# Side-chain changes in a minibinder against a plant autophagy-related protein

The starting design is a helical minibinder of 93 residues, modelled against an autophagy-related protein from flowering plants (Mesangiospermae).

Target: MFFCEWLLRYLSRFCLLSKFFILISEKRQAEASRIREKYPDRIPVIVEKAERSAIPDIDKKKYLVPADLTVGQFVYVIRKRINLSAEKAIFMFVNNTLPPTASMMSTIYEAHRDEDGYLYMMYNGENTFGSSYDDMLVD

Starting design: DDEEESEELAERWIRILREEYGGNPEEKERILERLRDADLDELVELLVEVVFYKGIDDYEDVGRRFFELAEENEDDEEAFVEALREEILELLQ

In silico complex, binder last:
């Protein structure tokens, strides 16, 4: 009796959590569509730091970038945002791939945008995705 | 020169994003009004609204906190509702 009631309550609250993430996705998609309609020459981008990276965190993850901005120019913007020392490297990845710095952000967006309408990018101080693999290497 | 131009561009677009995604006093007041009488289902909707109003990017952290509140109040639905309401108020600050 108690177990069944507990399980039903647990499942109900898990369904509410699922609703939360579904609503997040729907609202992001609506926002991206509205932004693209209002600012058709701009790309909505979300930037995140690679896990286990020593590179500084970023305080703002959402950017609305000009469609003709190059990847290299955007990397420079992110570099300045995290106040990275000039001698430190930064690498920007899209879908675990390092895009050409000369590519326009619009080209990257059309090829790699998420279903929610945002382009997701990850930055790291190293040219690797395999942070878990690096944990196995004892150096 | 390219460095100064790129930095100015970044700050301009960050400001535009803030204005477009949140910071609107009227939206904050609407959230506050709905929050007072919201049931659990509406509180989830308001949590989403606050996430976008504040520009919170770590949705998984917000979801983790939701689950923590649910576990802390697993035997008391009213306590869970009040805990979630307070969490949303705190986020809105």
């Amino acid at each position: 009796m108690f177990f069944c009631e507990w399980l039903l309550r647990y499942l109900s609250r898990f369904c509410l959590l699922s609703k939360f993430f579904i609503l997040i996705s729907e609202k992001r998609q609506a926002e991206a569509s509205r932004i693209r309609e209002k600012y058709p020459d701009r790309i909505p981008v979300i930037v995140e730091k690679a896990e286990r990276s020593a590179i500084p965190d970023i305080d703002k993850k959402k950017y609305l970038v000009p469609a003709d901005l190059t990847v290299g120019q955007f990397v420079y913007v992110i570099r300045k945002r995290i106040n990275l020392s000039a001698e430190k490297a930064i690498f920007m990845f899209v879908n675990n791939t390092l895009p050409p710095t000369a590519s326009m952000m619009s080209t990257i967006y059309e090829a790699h945008r998420d279903e929610d309408g945002y382009l997701y990018m990850m930055y790291n101080g190293e040219n690797t995705f395999g942070s878990s693999y690096d944990d196995m290497l004892v150096d | 020169d390219d460095e100064e131009e790129s930095e100015e561009l970044a700050e301009r677009w960050i400001r535009i994003l803030r204005e477009e995604y949140g910071g609107n006093p009227e939206e904050k007041e609407r959230i506050l009004e709905r929050l007072r009488d919201a049931d659990l289902d509406e509180l989830v909707e308001l949590l989403v609204e606050v996430v976008f109003y504040k520009g919170i990017d770590d949705y998984e952290d917000v979801g983790r906190r939701f689950f923590e509140l649910a576990e802390e109040n697993e035997d008391d639905e009213e306590a869970f509702v009040e805990a979630l309401r307070e969490e949303i108020l705190e986020l809105l600050q």

Binder helix 1 lies across target strand residues K62 to P66 and the neighbouring helices. Binder helices 3 and 4 cover a target helical face whose hydrophobic L16, L17, F20, L23 and I24 are bordered by basic R13, K19, K27 and R28. All structures and outcomes here come from computation, not measurement.

## Design 1: E to D at position 45, F to A at 52, F to I at 66

With these changes, interaction with the target is predicted to be strongly disfavoured. In the starting design, binder E45 pairs with target K19, binder F52 rests on target I24, K27 and R28, and binder F66 covers target L16 and L17. The variant has no reliable pose. Smaller side chains may weaken any of these sites.

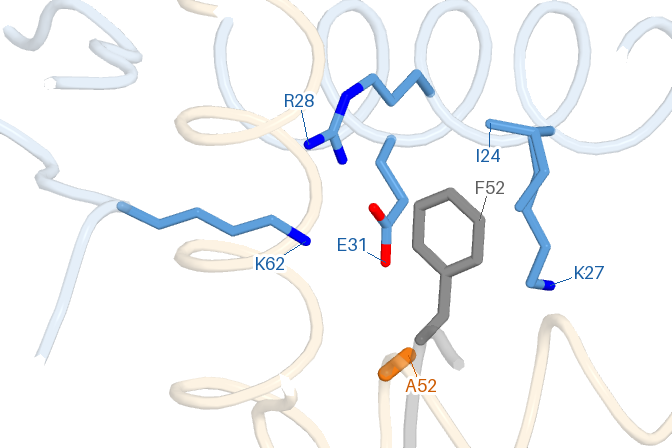
F to A at position 52, overlaid on the earlier pose, with the old side chain gray, the new one orange and target I24, K27 and R28 blue. Dashes in these pictures mark polar contacts in a single prediction; only those that persist from model to model count as bonds in the text.

## Design 2: F to R at position 52

Under this change, predicted affinity drops sharply, and the binder cannot be placed with confidence. Arginine probably sacrifices the ring's packing while bringing positive charge beside target K27 and R28.

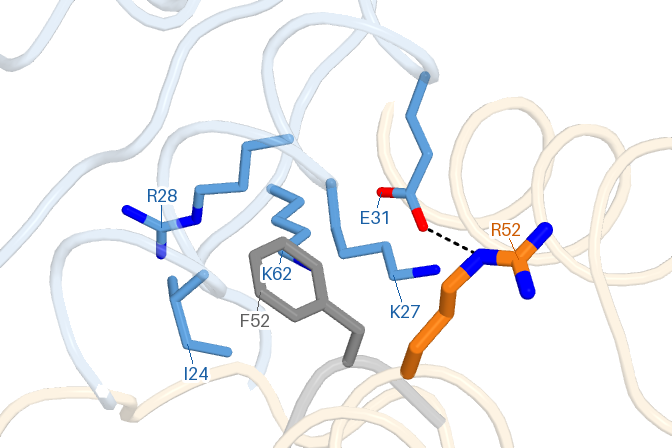
F to R at position 52, with target I24, K27 and R28.

## Design 3: E to R at position 20

Against the running best, modelled binding is judged far worse. Binder E20, in helix 1, forms salt bridges with target R34 and K38 and a hydrogen bond with target Y39. Reversing the charge plausibly turns attraction into repulsion, although no dependable pose shows this.

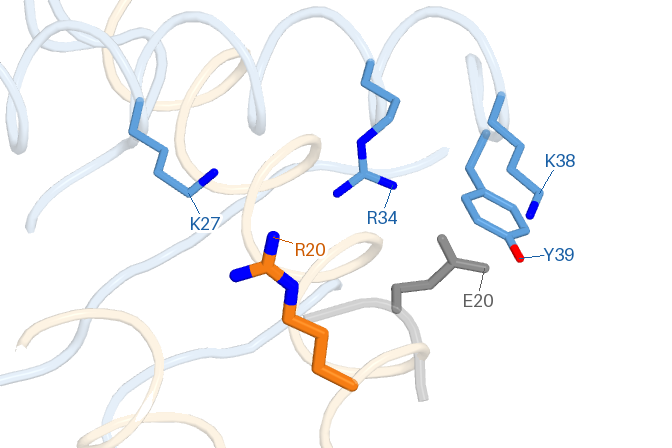
E to R at position 20, overlaid on the earlier pose, with target R34, K38 and Y39.

## Design 4: S to D at position 6, F to A at 52, E to L at 77

Modelled with the target, this design appears a much weaker binder, and its placement is uncertain. Binder S6 only grazes the target, so likelier causes are removal of the F52 ring and of the salt bridge from binder E77 to target R13.

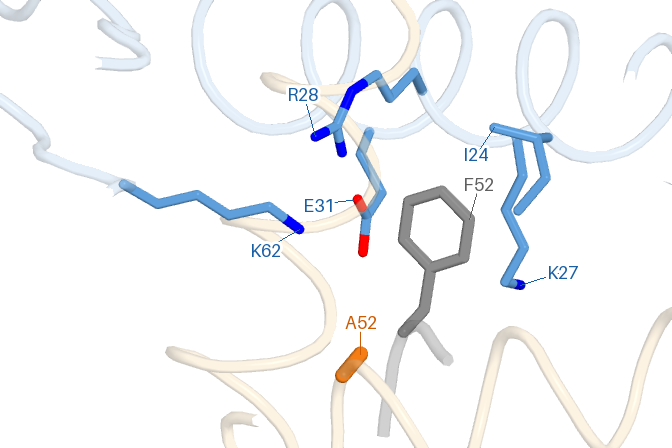
F to A at position 52, overlaid on the earlier pose, with target I24, K27 and R28.

## Design 5: E to D at position 60

Interaction is expected to be essentially unaffected. Either acid, on helix 4, merely brushes target F21, so length seems to matter little. The starting design remains the running best.

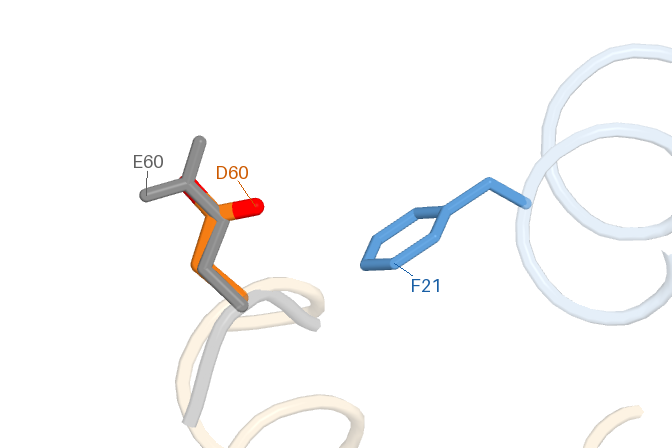
E to D at position 60, with target F21.

## Design 6: L to E at position 17, V to A at 44, L to I at 47

Under these changes, computed affinity goes down. Binder E17 gains a salt bridge with target K60 and a hydrogen bond to the target L64 backbone. However, binder A44 keeps only target L16, losing K19 and F20. Binder I47 still meets target F20, but binder V51 no longer does. Thinner hydrophobic packing may outweigh the polar gains.

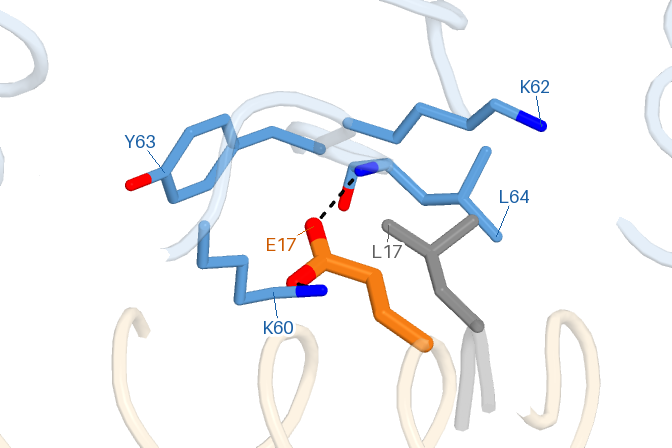
L to E at position 17, with target K60, Y63 and L64.

## Design 7: E to D at position 3, F to I at 52, G to I at 63

Predicted binding is far worse than that of the running best, and no trustworthy pose emerges. Binder E3 originally touches target K80, and binder G63 lies near target L17, F20 and F21. Crowding at position 63 or loss of the F52 ring could each contribute.

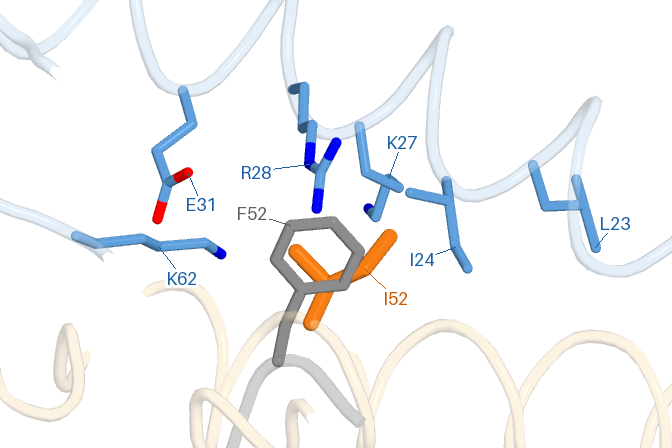
F to I at position 52, with target L23, I24, K27 and R28.

## Design 8: E to Y at position 3, E to W at 11, F to L at 52

In the model, this design seems a far weaker binder, with no settled placement. Binder E11 has no persistent target contact to lose. Leucine may be a poor substitute for the ring against target I24, K27 and R28, but the new aromatics on helix 1 could also be responsible.

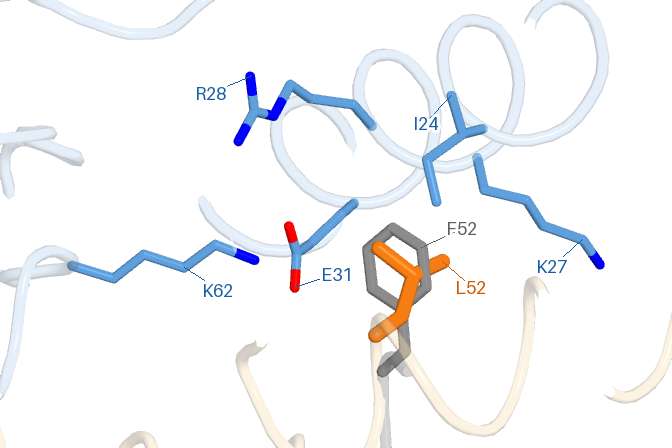
F to L at position 52, with target I24, K27 and R28.

## Design 9: I to K at position 14

Interaction is predicted to be largely unaffected. Binder I14 leans on target R81, whereas lysine only skims target K60. Contacts from binder L17 to target K62 and the hydrogen bond from binder Y59 to target R28 also lapse, at little apparent cost. The change is not kept.

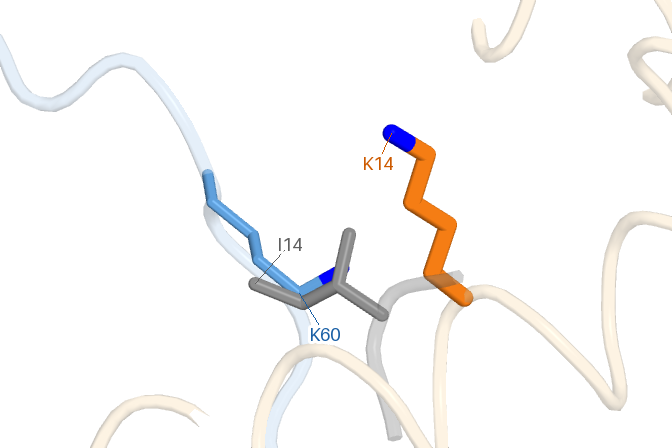
I to K at position 14, with the old binder overlaid on the new pose beside target K60.

## Design 10: L to V at position 17

Computed affinity holds steady. The pose shifts, and valine keeps target Y63 while exchanging target K62 and L64 for V77. Binder A10 and W13 reach target Y76, perhaps offsetting losses such as the bridge from binder E20 to target R34. The running best stays unchanged.

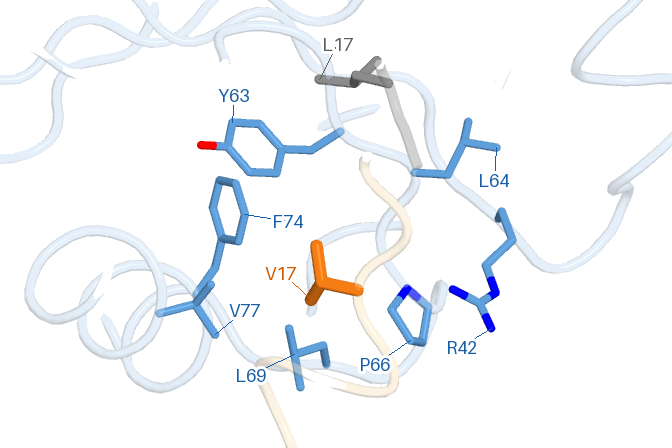
L to V at position 17, with the old binder overlaid on the new pose beside target Y63, L64 and V77.

## Design 11: W to F at position 13, I to R at 14, V to I at 51

Against the running best, predicted binding is judged better. Binder W13 lies on target L64 and P66, whereas the smaller F13 nestles among target I35, K62, Y63, L64 and Y118. Binder R14 meets target K60 despite their like charges, and binder I51 retains target F20 and I24. A better-fitting ring is a plausible cause, but it is not tested alone. All three changes are carried forward.

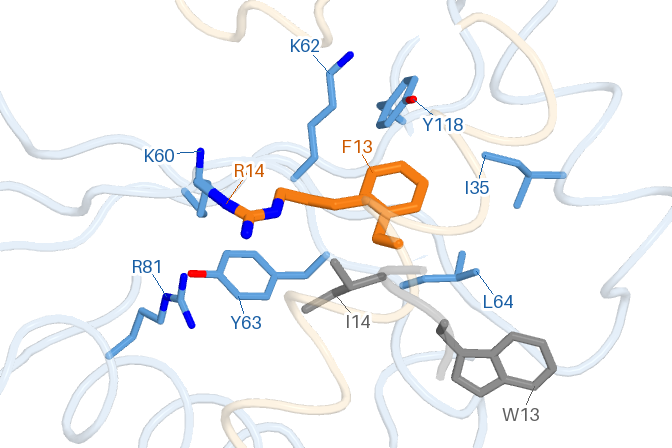
W to F at position 13 and I to R at 14, with the old binder overlaid on the new pose beside target I35, K60, Y63, L64 and Y118.

## Design 12: F to W at position 13, R to I at 14, D to E at 41

This design is modelled as a weaker binder. Tryptophan returns to target L64 and P66, binder I14 scarcely reaches target R81, and binder E41 preserves the bridge to target K19. Since binder I51 remains, this suggests that position 13, 14 or both contribute to the preceding gain.

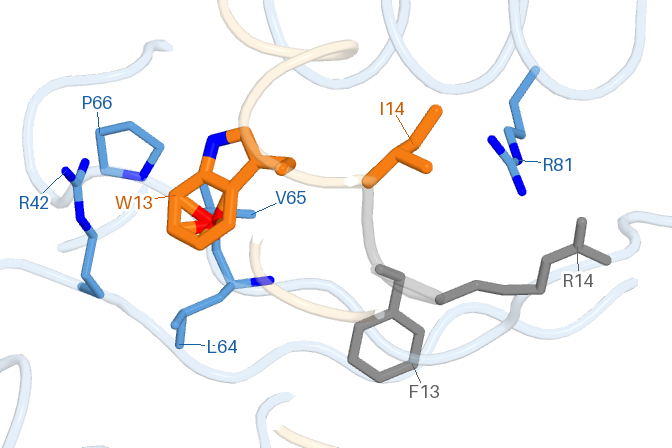
F to W at position 13 and R to I at 14, with the old binder overlaid on the new pose beside target L64, P66 and R81.

## Design 13: Y to E at position 59

With this change, interaction is predicted to be favoured. On helix 4, glutamate keeps tyrosine's contact with target I24 and replaces a hydrogen bond to target R28 with salt bridges to target R28 and K62. Binder D57 also gains a hydrogen bond to the target K62 backbone. These gains apparently outweigh the nearby like charge of target E31, and the design becomes the running best.

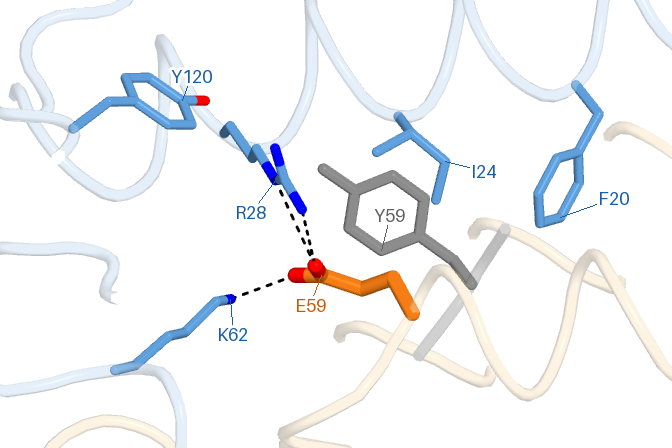
Y to E at position 59, with target I24, R28 and K62.

## Design 14: R to E at position 12

Expected affinity stays level. On helix 1, a like-charge approach to target R42 becomes a salt bridge. The contacts do not explain the lack of benefit, and the change is not kept.

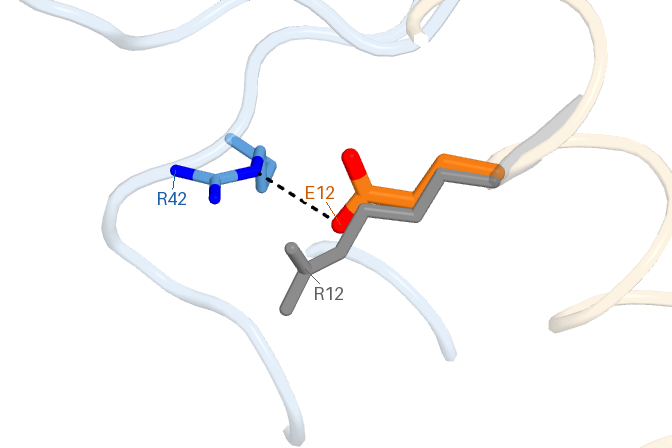
R to E at position 12, with target R42.

## Design 15: R to E at position 14, F to H at 52, E to Y at 74

Compared with the running best, computed binding is worse. Binder E14 gains a bridge to target K60, and binder Y74 lies against target W6 and R9. Binder H52 hydrogen-bonds to target E31 but gives up target I24 and R28. That lost packing may dominate, although the changes are not separated.

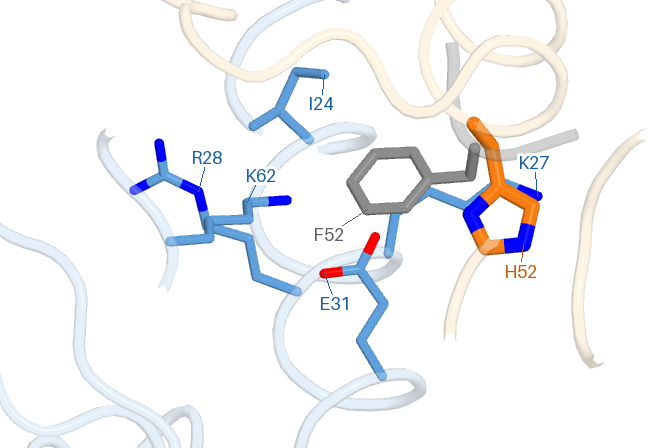
F to H at position 52, with target I24, K27, R28 and E31.

## Design 16: E to S at position 11

In the modelled complex, this design seems no different as a binder. Neither side chain makes a lasting target contact, which probably explains the indifference. Glutamate is retained.

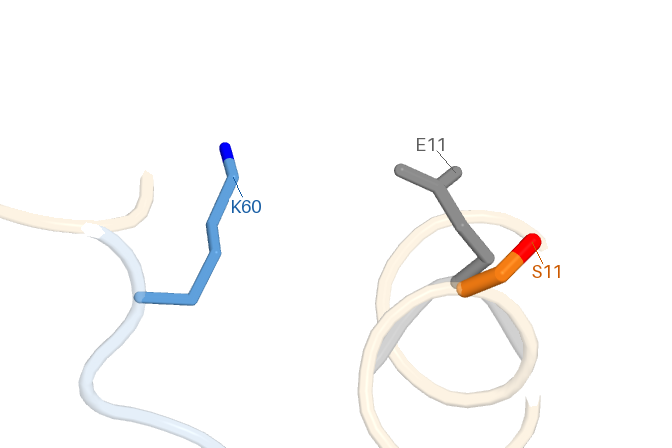
E to S at position 11, with target K60.

## Design 17: L to Y at position 9

Interaction is predicted to be about the same. Tyrosine keeps leucine's contacts with target V65 and V77, adds target P66 and L69, and forms a backbone-to-backbone hydrogen bond with target L64. Why these additions bring no gain is unclear, and leucine stays.

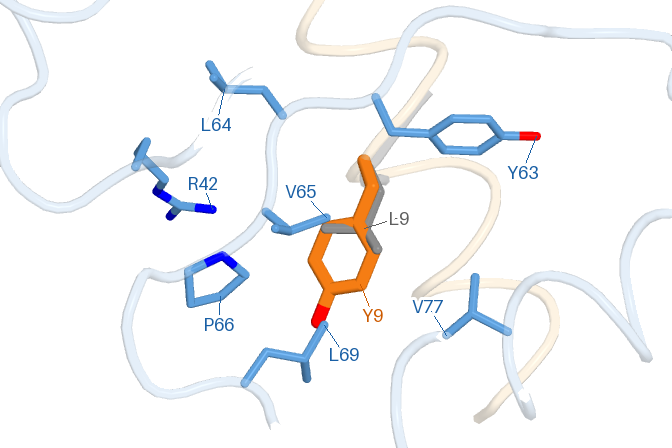
L to Y at position 9, with target L64, V65, P66, L69 and V77.

## The final design and what the target favours

Design 13 is the overall best, with predicted binding far better than that of the starting design. It carries W to F at position 13, I to R at 14, V to I at 51 and Y to E at 59.

Final design: DDEEESEELAERFRRILREEYGGNPEEKERILERLRDADLDELVELLVEVIFYKGIDDEEDVGRRFFELAEENEDDEEAFVEALREEILELLQ

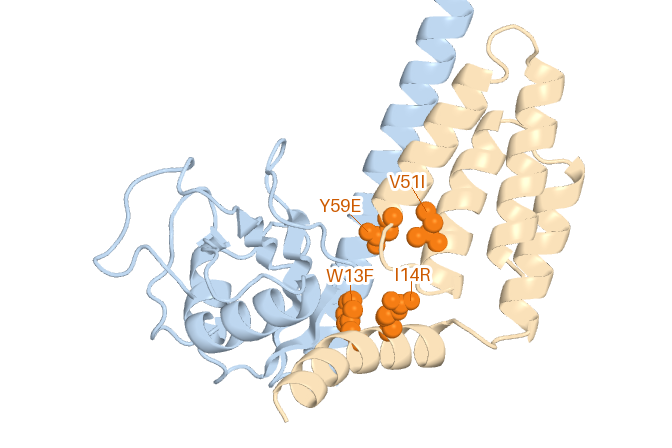
The final complex, with the target pale blue, the binder pale orange and side chains that differ from the start as orange spheres.

The predictions favour two hydrophobic patches. On binder helix 1, phenylalanine at position 13 fits between target I35, Y118 and the K62 to L64 strand, though its benefit is seen only alongside binder R14 and I51. On binder helices 3 and 4, nonpolar residues at 40, 44, 47, 48, 51, 52 and 66 cover the target face from L16 to I24. Phenylalanine is preferred at 52: every design replacing it fares worse, although only arginine is tested alone.

Around these patches, the predictions favour acids facing the target's basic residues. The clearest cases are binder E59, against target R28 and K62, and binder E20, against target K38. Binder D41 and E45 likewise pair with target K19.

The models argue against arginine at binder position 20 or 52 and, less directly, against thinning the packing around target F20. Extra contacts are not sufficient in themselves, since neither a new salt bridge at position 12 nor a larger side chain at 9 improves predicted binding.